# Mutations in an antibody Fv against a phage tail assembly chaperone

The target is phage tail assembly chaperone protein, E, or 41 or 14, from Aureimonas phyllosphaerae.

Target sequence: MRIDFTRTLQSINGVPLALEVNEDGTVKTPATLGSVATTAVMAPRVVNGETQAASGPEALRALSLSLRIYEATEPLEITAEDVVYLKERIAEHWTLPIVVGRAWQMLEGA

Starting Fv, with each chain numbered sequentially: VH: QVQLVQSGAEVKKPGASVKVSCKASGYTFTGYDMHWVRQAPGQGLEWIGKIDPGNDETHFNQKFEDRATLTVDRSTSTVYMELSSLRSEDTAVYYCAKITLLEEDYWGQGTTVTVSS VL: DIQMTQSPSSLSASVGDRVTITCRTSGNGTTVIAWYQQKPGKAPKLLIYNTDELEDAVPSRFSGSGSGTDYTLTISSLQPEDFATYYCQHYGSKSLTFGGGTKVEIK

A model of the two together, with the target as the first chain:
């Protein structure tokens, strides 16, 4: 599947979501599928309020996928297994429906 | 479920110091800044400062920079705010808060600090 | 430091009225604004983040808008439970700034 990780996430009204701001409050980093995905896979998992250590294989998978996503400037070929993995990690990390919903739409080809 | 639970009310004399605690649970403590905000009686909200519990980096409202100290105990997931050289105008409710751009806000219940002679 | 000028400082309105509260930033470009509701004796409650996104469980009568230096919170049909003080908040990478607040009284 070819996925464009540079796409920006937008509010219901089409306002870009800001991931980071400069000190003056202007947008430094808009939320993109790539930034939302890499933040999620690189974050520690929390289960029942407890931080879980990543296994070596999972940490390597997360890092390898994140580096490919970070470096991509054009649509990136990823496997169906990686799409499922990204969707799972995004829904685990992000709690706001607008973030999860927009990211899942993009990962499903919308 | 994220919870921020603060220490109880304090009564202090001018010139003393106060140390308010904020115990966090339900999220990765070191992954998010903790903010401190106060509100004097009948007044608006005033940002004091923040701390990154992962690396102890702090930033303060210039008004408080000389008197406020923020510290963390990672083993108990607790942030401490200390305000020194107290004056009567420091009488306020003090809140800790987890505030982020694209995640939910969580606020502590508030700690009343009263400074009187 | 970025300053927030919030207006009005107070207002009185009837149930069903449309209420508009404004904030102006001292900055030079479009920023990200949050809006809070606070009832007496309670911590502030986030209503709106990222300028126009409603926080979970916030009624649709609340809306946020704005760009550049001018931002508004609108309550399309004021309800009795909307009696509160409202604050805008500006985000910096190292700091936060609150507006002075708007006390909304129901008549």
């Amino acid at each position: 599947m070819r996925i464009d990780f540079t796409r920006t996430l937008q509010s219901i009204n089409g306002v870009p979501l800001a991931l980071e701001v400069n000190e003056d409050g202007t947008v430094k980093t808009p939320a993109t599928l790539g930034s939302v995905a890499t933040t999620a896979v690189m974050a520690p998992r929390v289960v029942n309020g407890e931080t879980q250590a990543a296994s070596g294989p999972e940490a390597l998978r997360a890092l390898s996928l994140s580096l490919r996503i970070y470096e991509a400037t054009e649509p990136l070929e990823i496997t169906a297994e990686d799409v499922v993995y990204l969707k799972e990690r995004i829904a685990e990390h992000w709690t706001l429906p607008i973030v999860v919903g927009r990211a899942w739409q993009m990962l499903e080809g919308a | 479920q994220v919870q921020l639970v603060q220490s109880g009310a304090e009564v202090k004399k001018p010139g003393a110091s106060v140390k308010v605690s904020c115990k966090a649970s339900g999220y990765t403590f070191t992954g998010y800044d903790m903010h401190w905000v106060r509100q004097a009686p009948g007044q608006g909200l005033e940002w004091i400062g923040k701390i990154d519990p992962g690396n102890d980096e702090t930033h303060f409202n210039q008004k408080f920079e000389d008197r406020a100290t923020l510290t963390v105990d990672r083993s108990t997931s607790t942030v401490y705010m200390e305000l020194s050289s107290l004056r009567s105008e420091d009488t306020a409710v003090y809140y800790c808060a987890k505030i982020t751009l694209l995640e939910e806000d969580y606020w502590g219940q508030g700690t009343t600090v009263t400074v009187s002679s | 430091d970025i300053q927030m000028t919030q207006s009005p400082s107070s207002l009185s309105a009837s149930v069903g009225d449309r209420v508009t509260i404004t904030c102006r930033t001292s900055g030079n470009g479009t920023t990200v604004i949050a809006w809070y509701q606070q009832k007496p004796g309670k911590a502030p409650k986030l209503l709106i983040y990222n300028t126009d996104e409603l926080e979970d469980a916030v009624p649709s009568r609340f809306s946020g808008s704005g760009s550049g230096t001018d931002y508004t919170l609108t309550i399309s049909s004021l309800q009795p439970e909307d009696f509160a003080t409202y604050y805008c908040q500006h985000y910096g990478s190292k700091s936060l700034t609150f507006g002075g607040g708007t006390k909304v009284e129901i008549k």

All structures and binding outcomes here are computational predictions, and none comes from an assay.

## Mutant 1

With light Asn50 to Asp, Asp52 to Tyr and Gly92 to Leu, predicted affinity comes out far behind that of the starting Fv, which remains the working design. In the original CDR-L2, Asn50 hydrogen-bonds to the backbone of target Pro16 and Ala18, and light Asp52 to target Ser11. Aspartate lacks asparagine's hydrogen-bond donor, which may matter, but the mutant cannot be placed reliably on the target.

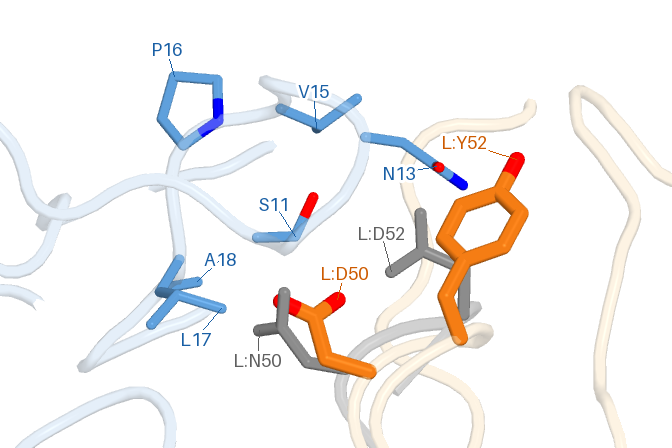
Light Asn50 to Asp and Asp52 to Tyr, with old side chains gray, new ones orange, and target residues including Ser11, Pro16 and Ala18 blue. In every panel, a dashed line is a polar contact in that particular model; the text goes by what most predictions agree on, which may be fewer bonds.

## Mutant 2

Carrying light Gly92 to Leu and Ser93 to Asn in CDR-L3, the binder is expected to attach far less firmly. Leu92 rests against target Val21 and Glu23, which glycine only grazes, but the serine side chain's hydrogen bonds to Glu23 disappear. Heavy Leu101 also leaves target Glu20 and Val21 for Leu19, suggesting that the changes disturb neighbouring packing.

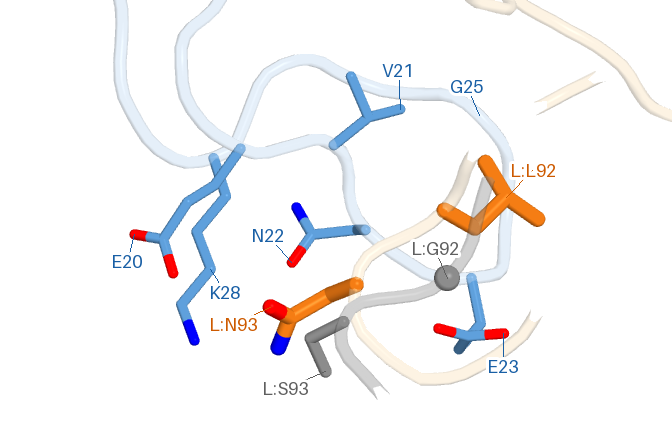
Light Gly92 to Leu and Ser93 to Asn beside target Val21, Asn22 and Glu23.

## Mutant 3

After heavy Gly26 to Ser and light Ser93 to Glu, the modelled binder holds on more loosely than the working design. The heavy position, in CDR-H1, has little contact either way. Light Glu93 keeps its backbone bonds and forms a salt bridge with target Lys28, but loses serine's side-chain bonds to target Glu23. A negative charge beside that glutamate may also be unfavorable.

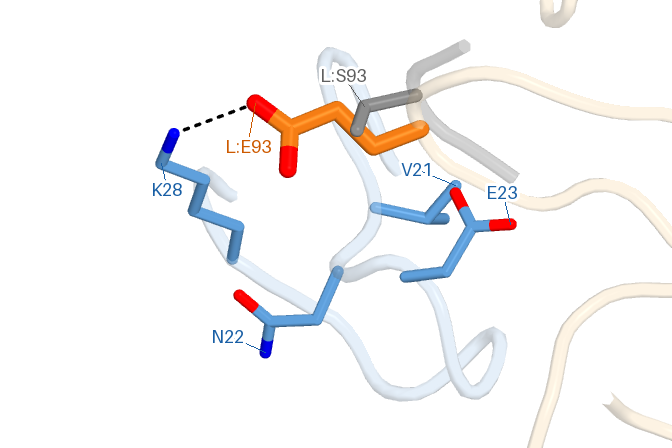
Light Ser93 to Glu with target Asn22, Glu23 and Lys28.

## Mutant 4

Heavy Leu101 to Phe with light Gly92 to Ala gives weaker predicted binding. The CDR-H3 phenylalanine adds contact with target Leu19, and the alanine meets target Glu23. However, light Ser93 switches its backbone pairing from target Asn22 to Val21, and light His90 loses its bond to target Asp24. The extra bulk may push CDR-L3 out of register.

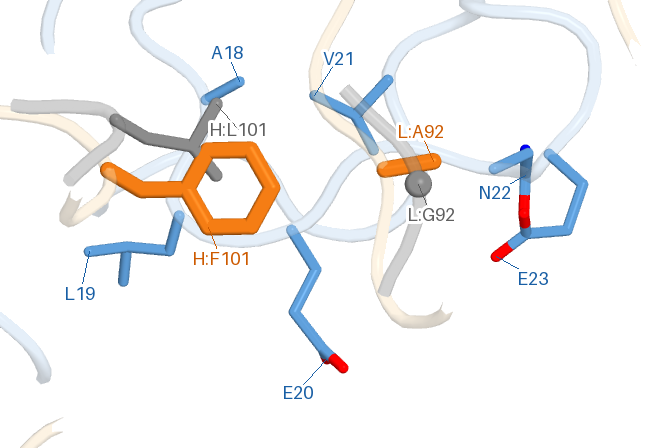
Heavy Leu101 to Phe and light Gly92 to Ala along target Ala18 through Glu23.

## Mutant 5

With heavy Tyr32 to Pro, light Thr31 to Ser and light Asn50 to Asp, computed affinity falls far behind the working design. No dependable complex emerges. Possible causes include proline distorting CDR-H1, serine reducing CDR-L1 packing against target Gly25 and Thr26, and aspartate failing to donate a hydrogen bond to the target backbone.

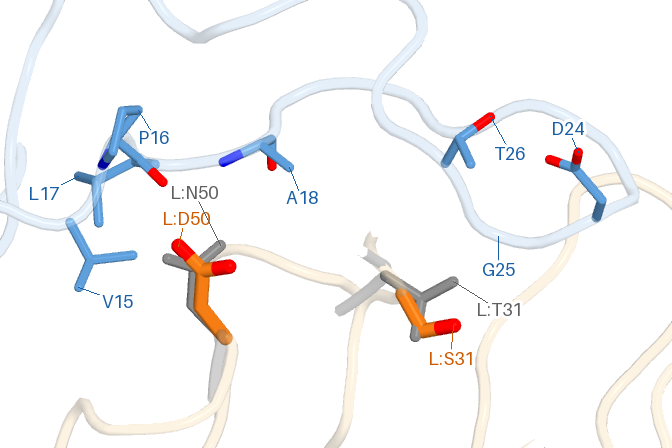
Light Asn50 to Asp and Thr31 to Ser, overlaid on the earlier design's pose, near target Pro16, Ala18 and Gly25.

## Mutant 6

Carrying heavy Glu103 to Asp and light Tyr91 to Phe, the binder is predicted to attach less firmly. The shorter CDR-H3 acid trades packing against target Trp94 for a hydrogen bond to Thr95, while light residue 91 stays peripheral. Covering the tryptophan may be worth more than the new polar contact.

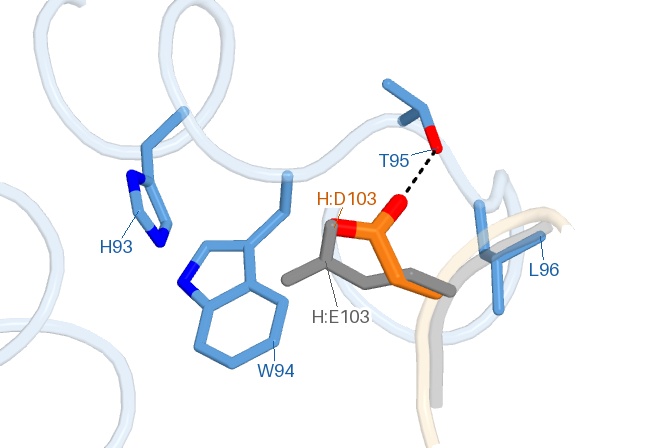
Heavy Glu103 to Asp near target Trp94 and Thr95.

## Mutant 7

After light Val32 to His and Gly92 to Arg, the modelled binder holds on about as tightly as the working design, which is retained. Both new side chains meet target Val21, and the arginine also bonds to the backbone of target Asn22. The binder shifts, and heavy Leu102, light Ile2 and light Thr31 each lose packing, so gains and losses appear to cancel.

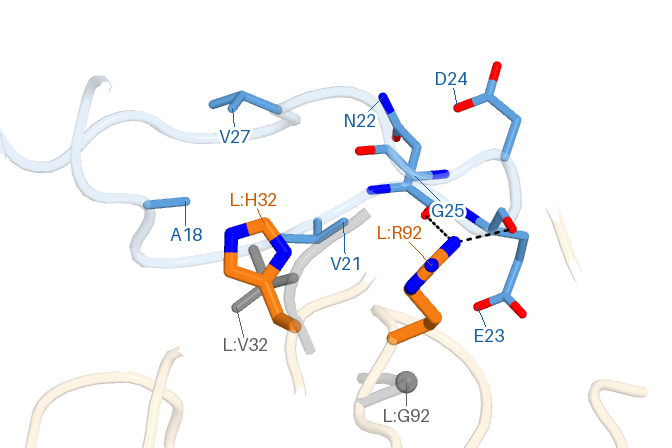
Light Val32 to His and Gly92 to Arg around target Val21, Asn22 and Glu23.

## Mutant 8

Heavy Thr28 to Asp, light Thr30 to Ser and light Thr31 to Val together give stronger predicted binding, and all three enter the working design. Asp28 in CDR-H1 settles against target Pro44, which threonine only brushes. In CDR-L1, Ser30 stays marginal and Val31 keeps contact with target Gly25.

Elsewhere, light Asp52 gains a hydrogen bond to target Asn13, and CDR-L3 exchanges some hydrogen bonds to target Glu23 for packing against Glu23 and Gly25. The benefit may reflect a closer overall fit, but no single mutation can be credited.

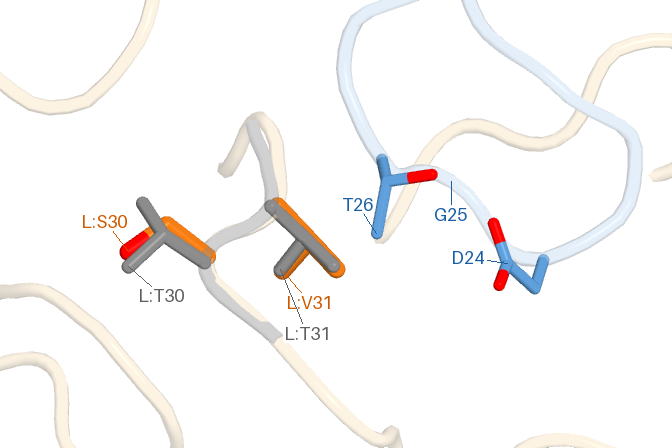
Light Thr30 to Ser and Thr31 to Val beside target Asp24, Gly25 and Thr26.

## Mutant 9

With heavy Leu102 to Val and light Gly92 to Glu, predicted affinity comes out far behind the new working design. Leu102 in CDR-H3 lies across target Leu17, Ala18 and Leu19, whereas the shorter valine packs only against Trp94. Light Glu92 places an acid against target Glu23, and light His90 loses its bond to target Asp24. Lost hydrophobic contact and charge repulsion are both plausible costs.

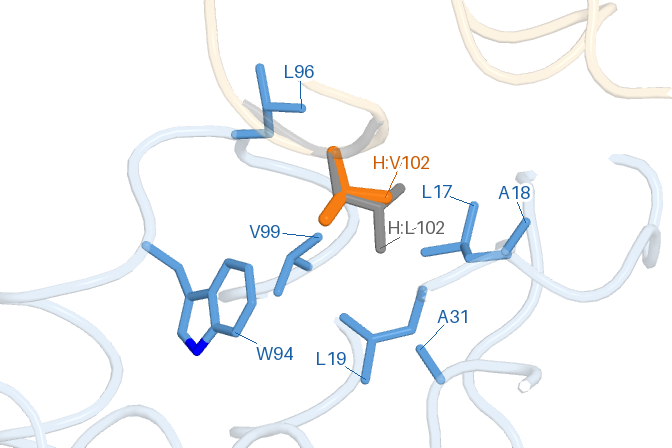
Heavy Leu102 to Val among target Leu17, Ala18, Leu19 and Trp94.

## Mutant 10

Carrying heavy Tyr32 to Leu, light Asn50 to Asp and light Tyr91 to Glu, the binder is expected to attach far less firmly. Both tyrosines have only glancing contacts beforehand, and the mutant's binding geometry is uncertain. Mutants 1 and 5 share that uncertainty and light Asp50, which implicates loss of the asparagine amide without isolating it.

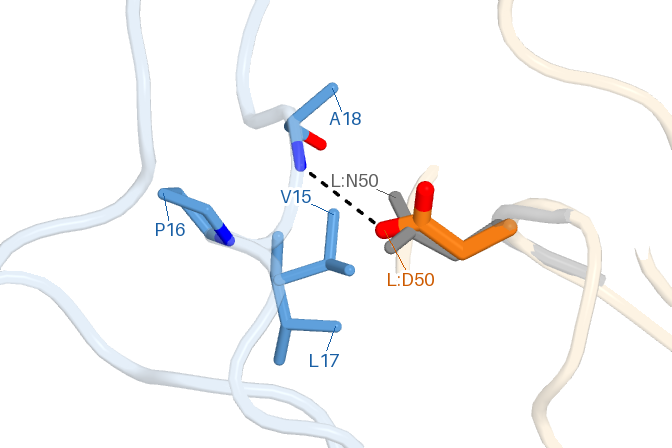
Light Asn50 to Asp against target Val15 through Ala18.

## Mutant 11

After heavy Tyr32 to Phe and Glu104 to Met, the modelled binder holds on more loosely. Residue 32 still only skims target His93. Met104 in CDR-H3 gains packing and a backbone hydrogen bond with target Thr95, and heavy Glu103 bonds there too. These added contacts do not explain the decline.

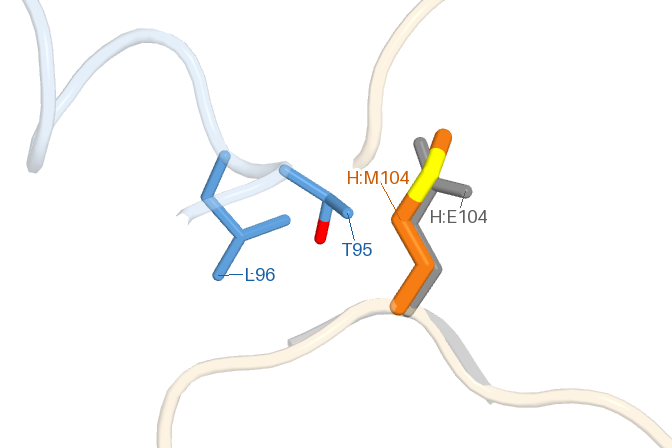
Heavy Glu104 to Met beside target Thr95 and Leu96.

## Mutant 12

Heavy Asp28 to Thr, heavy Glu104 to Pro and light Val31 to Thr give weaker predicted binding. The proline lies against target Thr95 and Leu96, but heavy residue 28 loosens its contact with target Pro44, and light Lys94 loses a salt bridge to target Glu23. Partly reversing mutant 8 may be responsible, as may proline's constraint on CDR-H3.

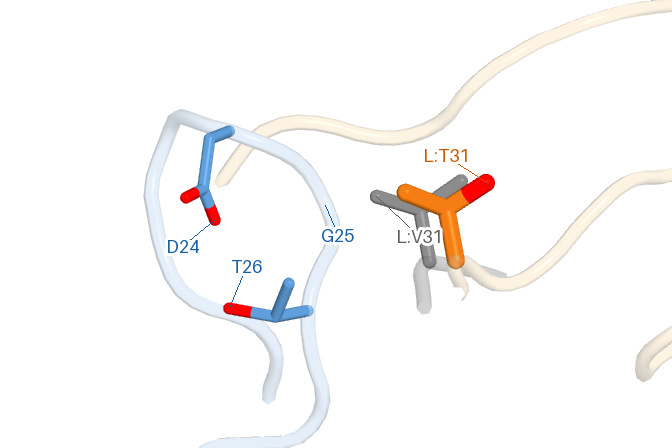
Light Val31 to Thr near target Asp24, Gly25 and Thr26.

## Mutant 13

With heavy Glu103 to Met and Glu104 to Tyr, computed affinity comes out ahead, and both mutations are carried forward. Met103 covers target His93 as well as Trp94, while Tyr104 rests on target Thr95 and Leu96, which glutamate scarcely reaches. Heavy Leu102 also meets target Trp94, and light Val32 pairs its backbone with target Gly25, although the light Lys94 salt bridge is lost. Replacing two acids with neutral side chains probably suits this largely nonpolar patch.

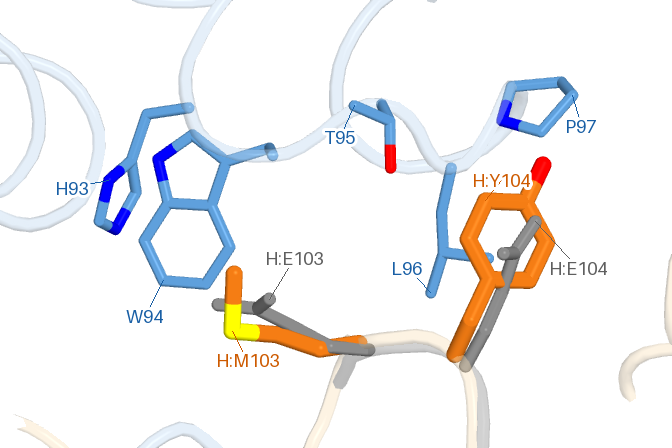
Heavy Glu103 to Met and Glu104 to Tyr along target His93 through Pro97.

## Mutant 14

Carrying light Ser30 to Arg and Asp56 to His, the binder is predicted to attach far less firmly. The CDR-L1 arginine finds only glancing contacts, and the CDR-L2 histidine gives up aspartate's contact with target Pro97. Heavy Tyr104 also leaves target Thr95, and light His90 loses a bond to target Gly25, suggesting that these edge positions influence the wider fit.

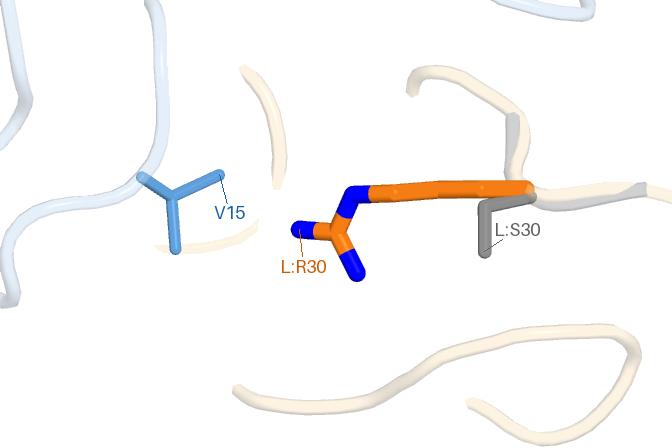
Light Ser30 to Arg with target Val15.

## Mutant 15

After heavy Leu102 to Trp and light Tyr49 to Trp, the modelled binder holds on far more loosely. Heavy Trp102 keeps leucine's partners and reaches target Ala31, Val36 and Val99, while light framework Trp49 adds target Leu17. Meanwhile, heavy Met103 loses target His93 and light Asp56 loses target Pro97. The large rings may crowd the interface, although the contacts alone do not explain so large a drop.

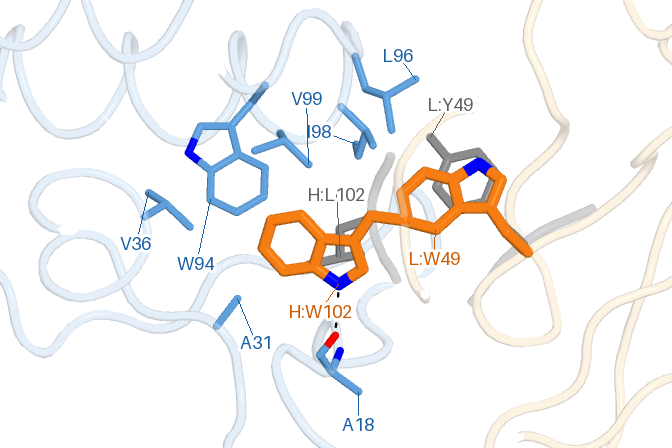
Heavy Leu102 to Trp and light Tyr49 to Trp among target Ala18, Trp94, Leu96 and Val99.

## Mutant 16

Heavy Leu102 to Asn with light His90 to Arg gives weaker predicted binding. The asparagine bonds to the backbone of target Ala18 but abandons Leu17 and Leu19. The CDR-L3 arginine bonds to the target backbone at Glu23 instead of Asp24 and Gly25, and heavy Leu101 loses its packing. The new hydrogen bonds probably cannot repay the lost hydrophobic contact.

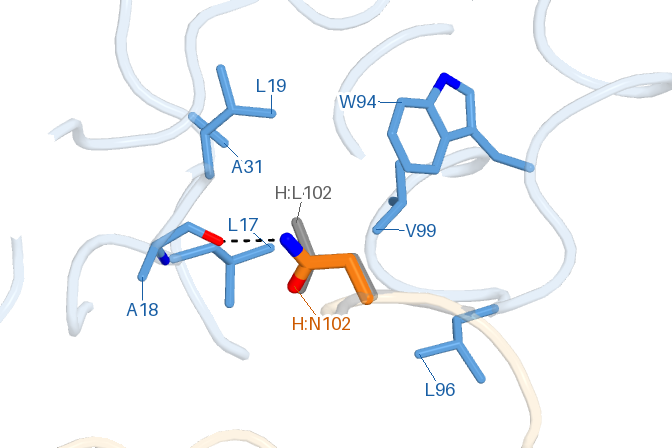
Heavy Leu102 to Asn among target Leu17, Ala18, Leu19 and Trp94.

## Mutant 17

With heavy Tyr104 to Arg and light Tyr49 to Phe, predicted affinity comes out ahead of the working design, and both mutations are kept. Arg104 hydrogen-bonds to target Thr95 while still lying against Leu96, consistent with its polar tip and long aliphatic stem. Light Phe49 retains contact with target Leu96 and Ile98 without a hydroxyl, which may suit these nonpolar neighbours. Either mutation could supply the gain.

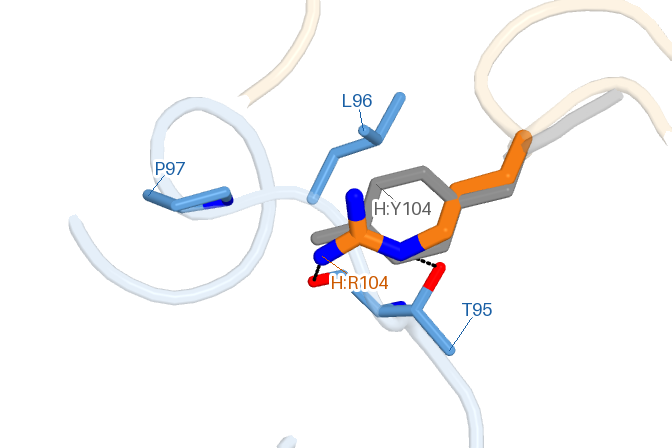
Heavy Tyr104 to Arg beside target Thr95, Leu96 and Pro97.

## What the predictions favor

Mutant 17 is the best design overall, with far stronger predicted binding than the starting Fv. It carries heavy Asp28, Met103 and Arg104, and light Ser30, Val31 and Phe49.

Final sequence: VH: QVQLVQSGAEVKKPGASVKVSCKASGYDFTGYDMHWVRQAPGQGLEWIGKIDPGNDETHFNQKFEDRATLTVDRSTSTVYMELSSLRSEDTAVYYCAKITLLMRDYWGQGTTVTVSS VL: DIQMTQSPSSLSASVGDRVTITCRTSGNGSVVIAWYQQKPGKAPKLLIFNTDELEDAVPSRFSGSGSGTDYTLTISSLQPEDFATYYCQHYGSKSLTFGGGTKVEIK

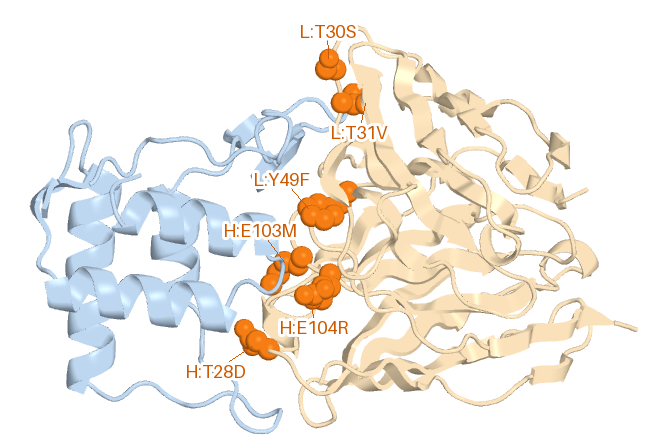
The final complex, with the target pale blue, the binder pale orange and side chains that differ from the start as orange spheres.

The predictions favor a hydrophobic centre of moderate bulk. Leucines at heavy 101 and 102 cover target Leu17 through Val21, methionine at heavy 103 meets target Trp94, and phenylalanine at light 49 meets target Leu96 and Ile98. Beside them, arginine at heavy 104 combines packing with a hydrogen bond.

Around this centre, they favor keeping light Asn50, Asp52, Glu53, His90 and Ser93 for their hydrogen bonds, many to the target backbone. Compact residues suit the edges, with heavy Asp28 and light Asp56 against target prolines and light Val31 against target Gly25.

Because the mutations come in combinations, the cautions are inferences. The predictions argue most consistently against aspartate at light 50 and against smaller, polar or much larger side chains at heavy 102. No mutant replacing light Gly92 or Ser93 improves predicted binding, and added contacts alone do not reliably signal a better design.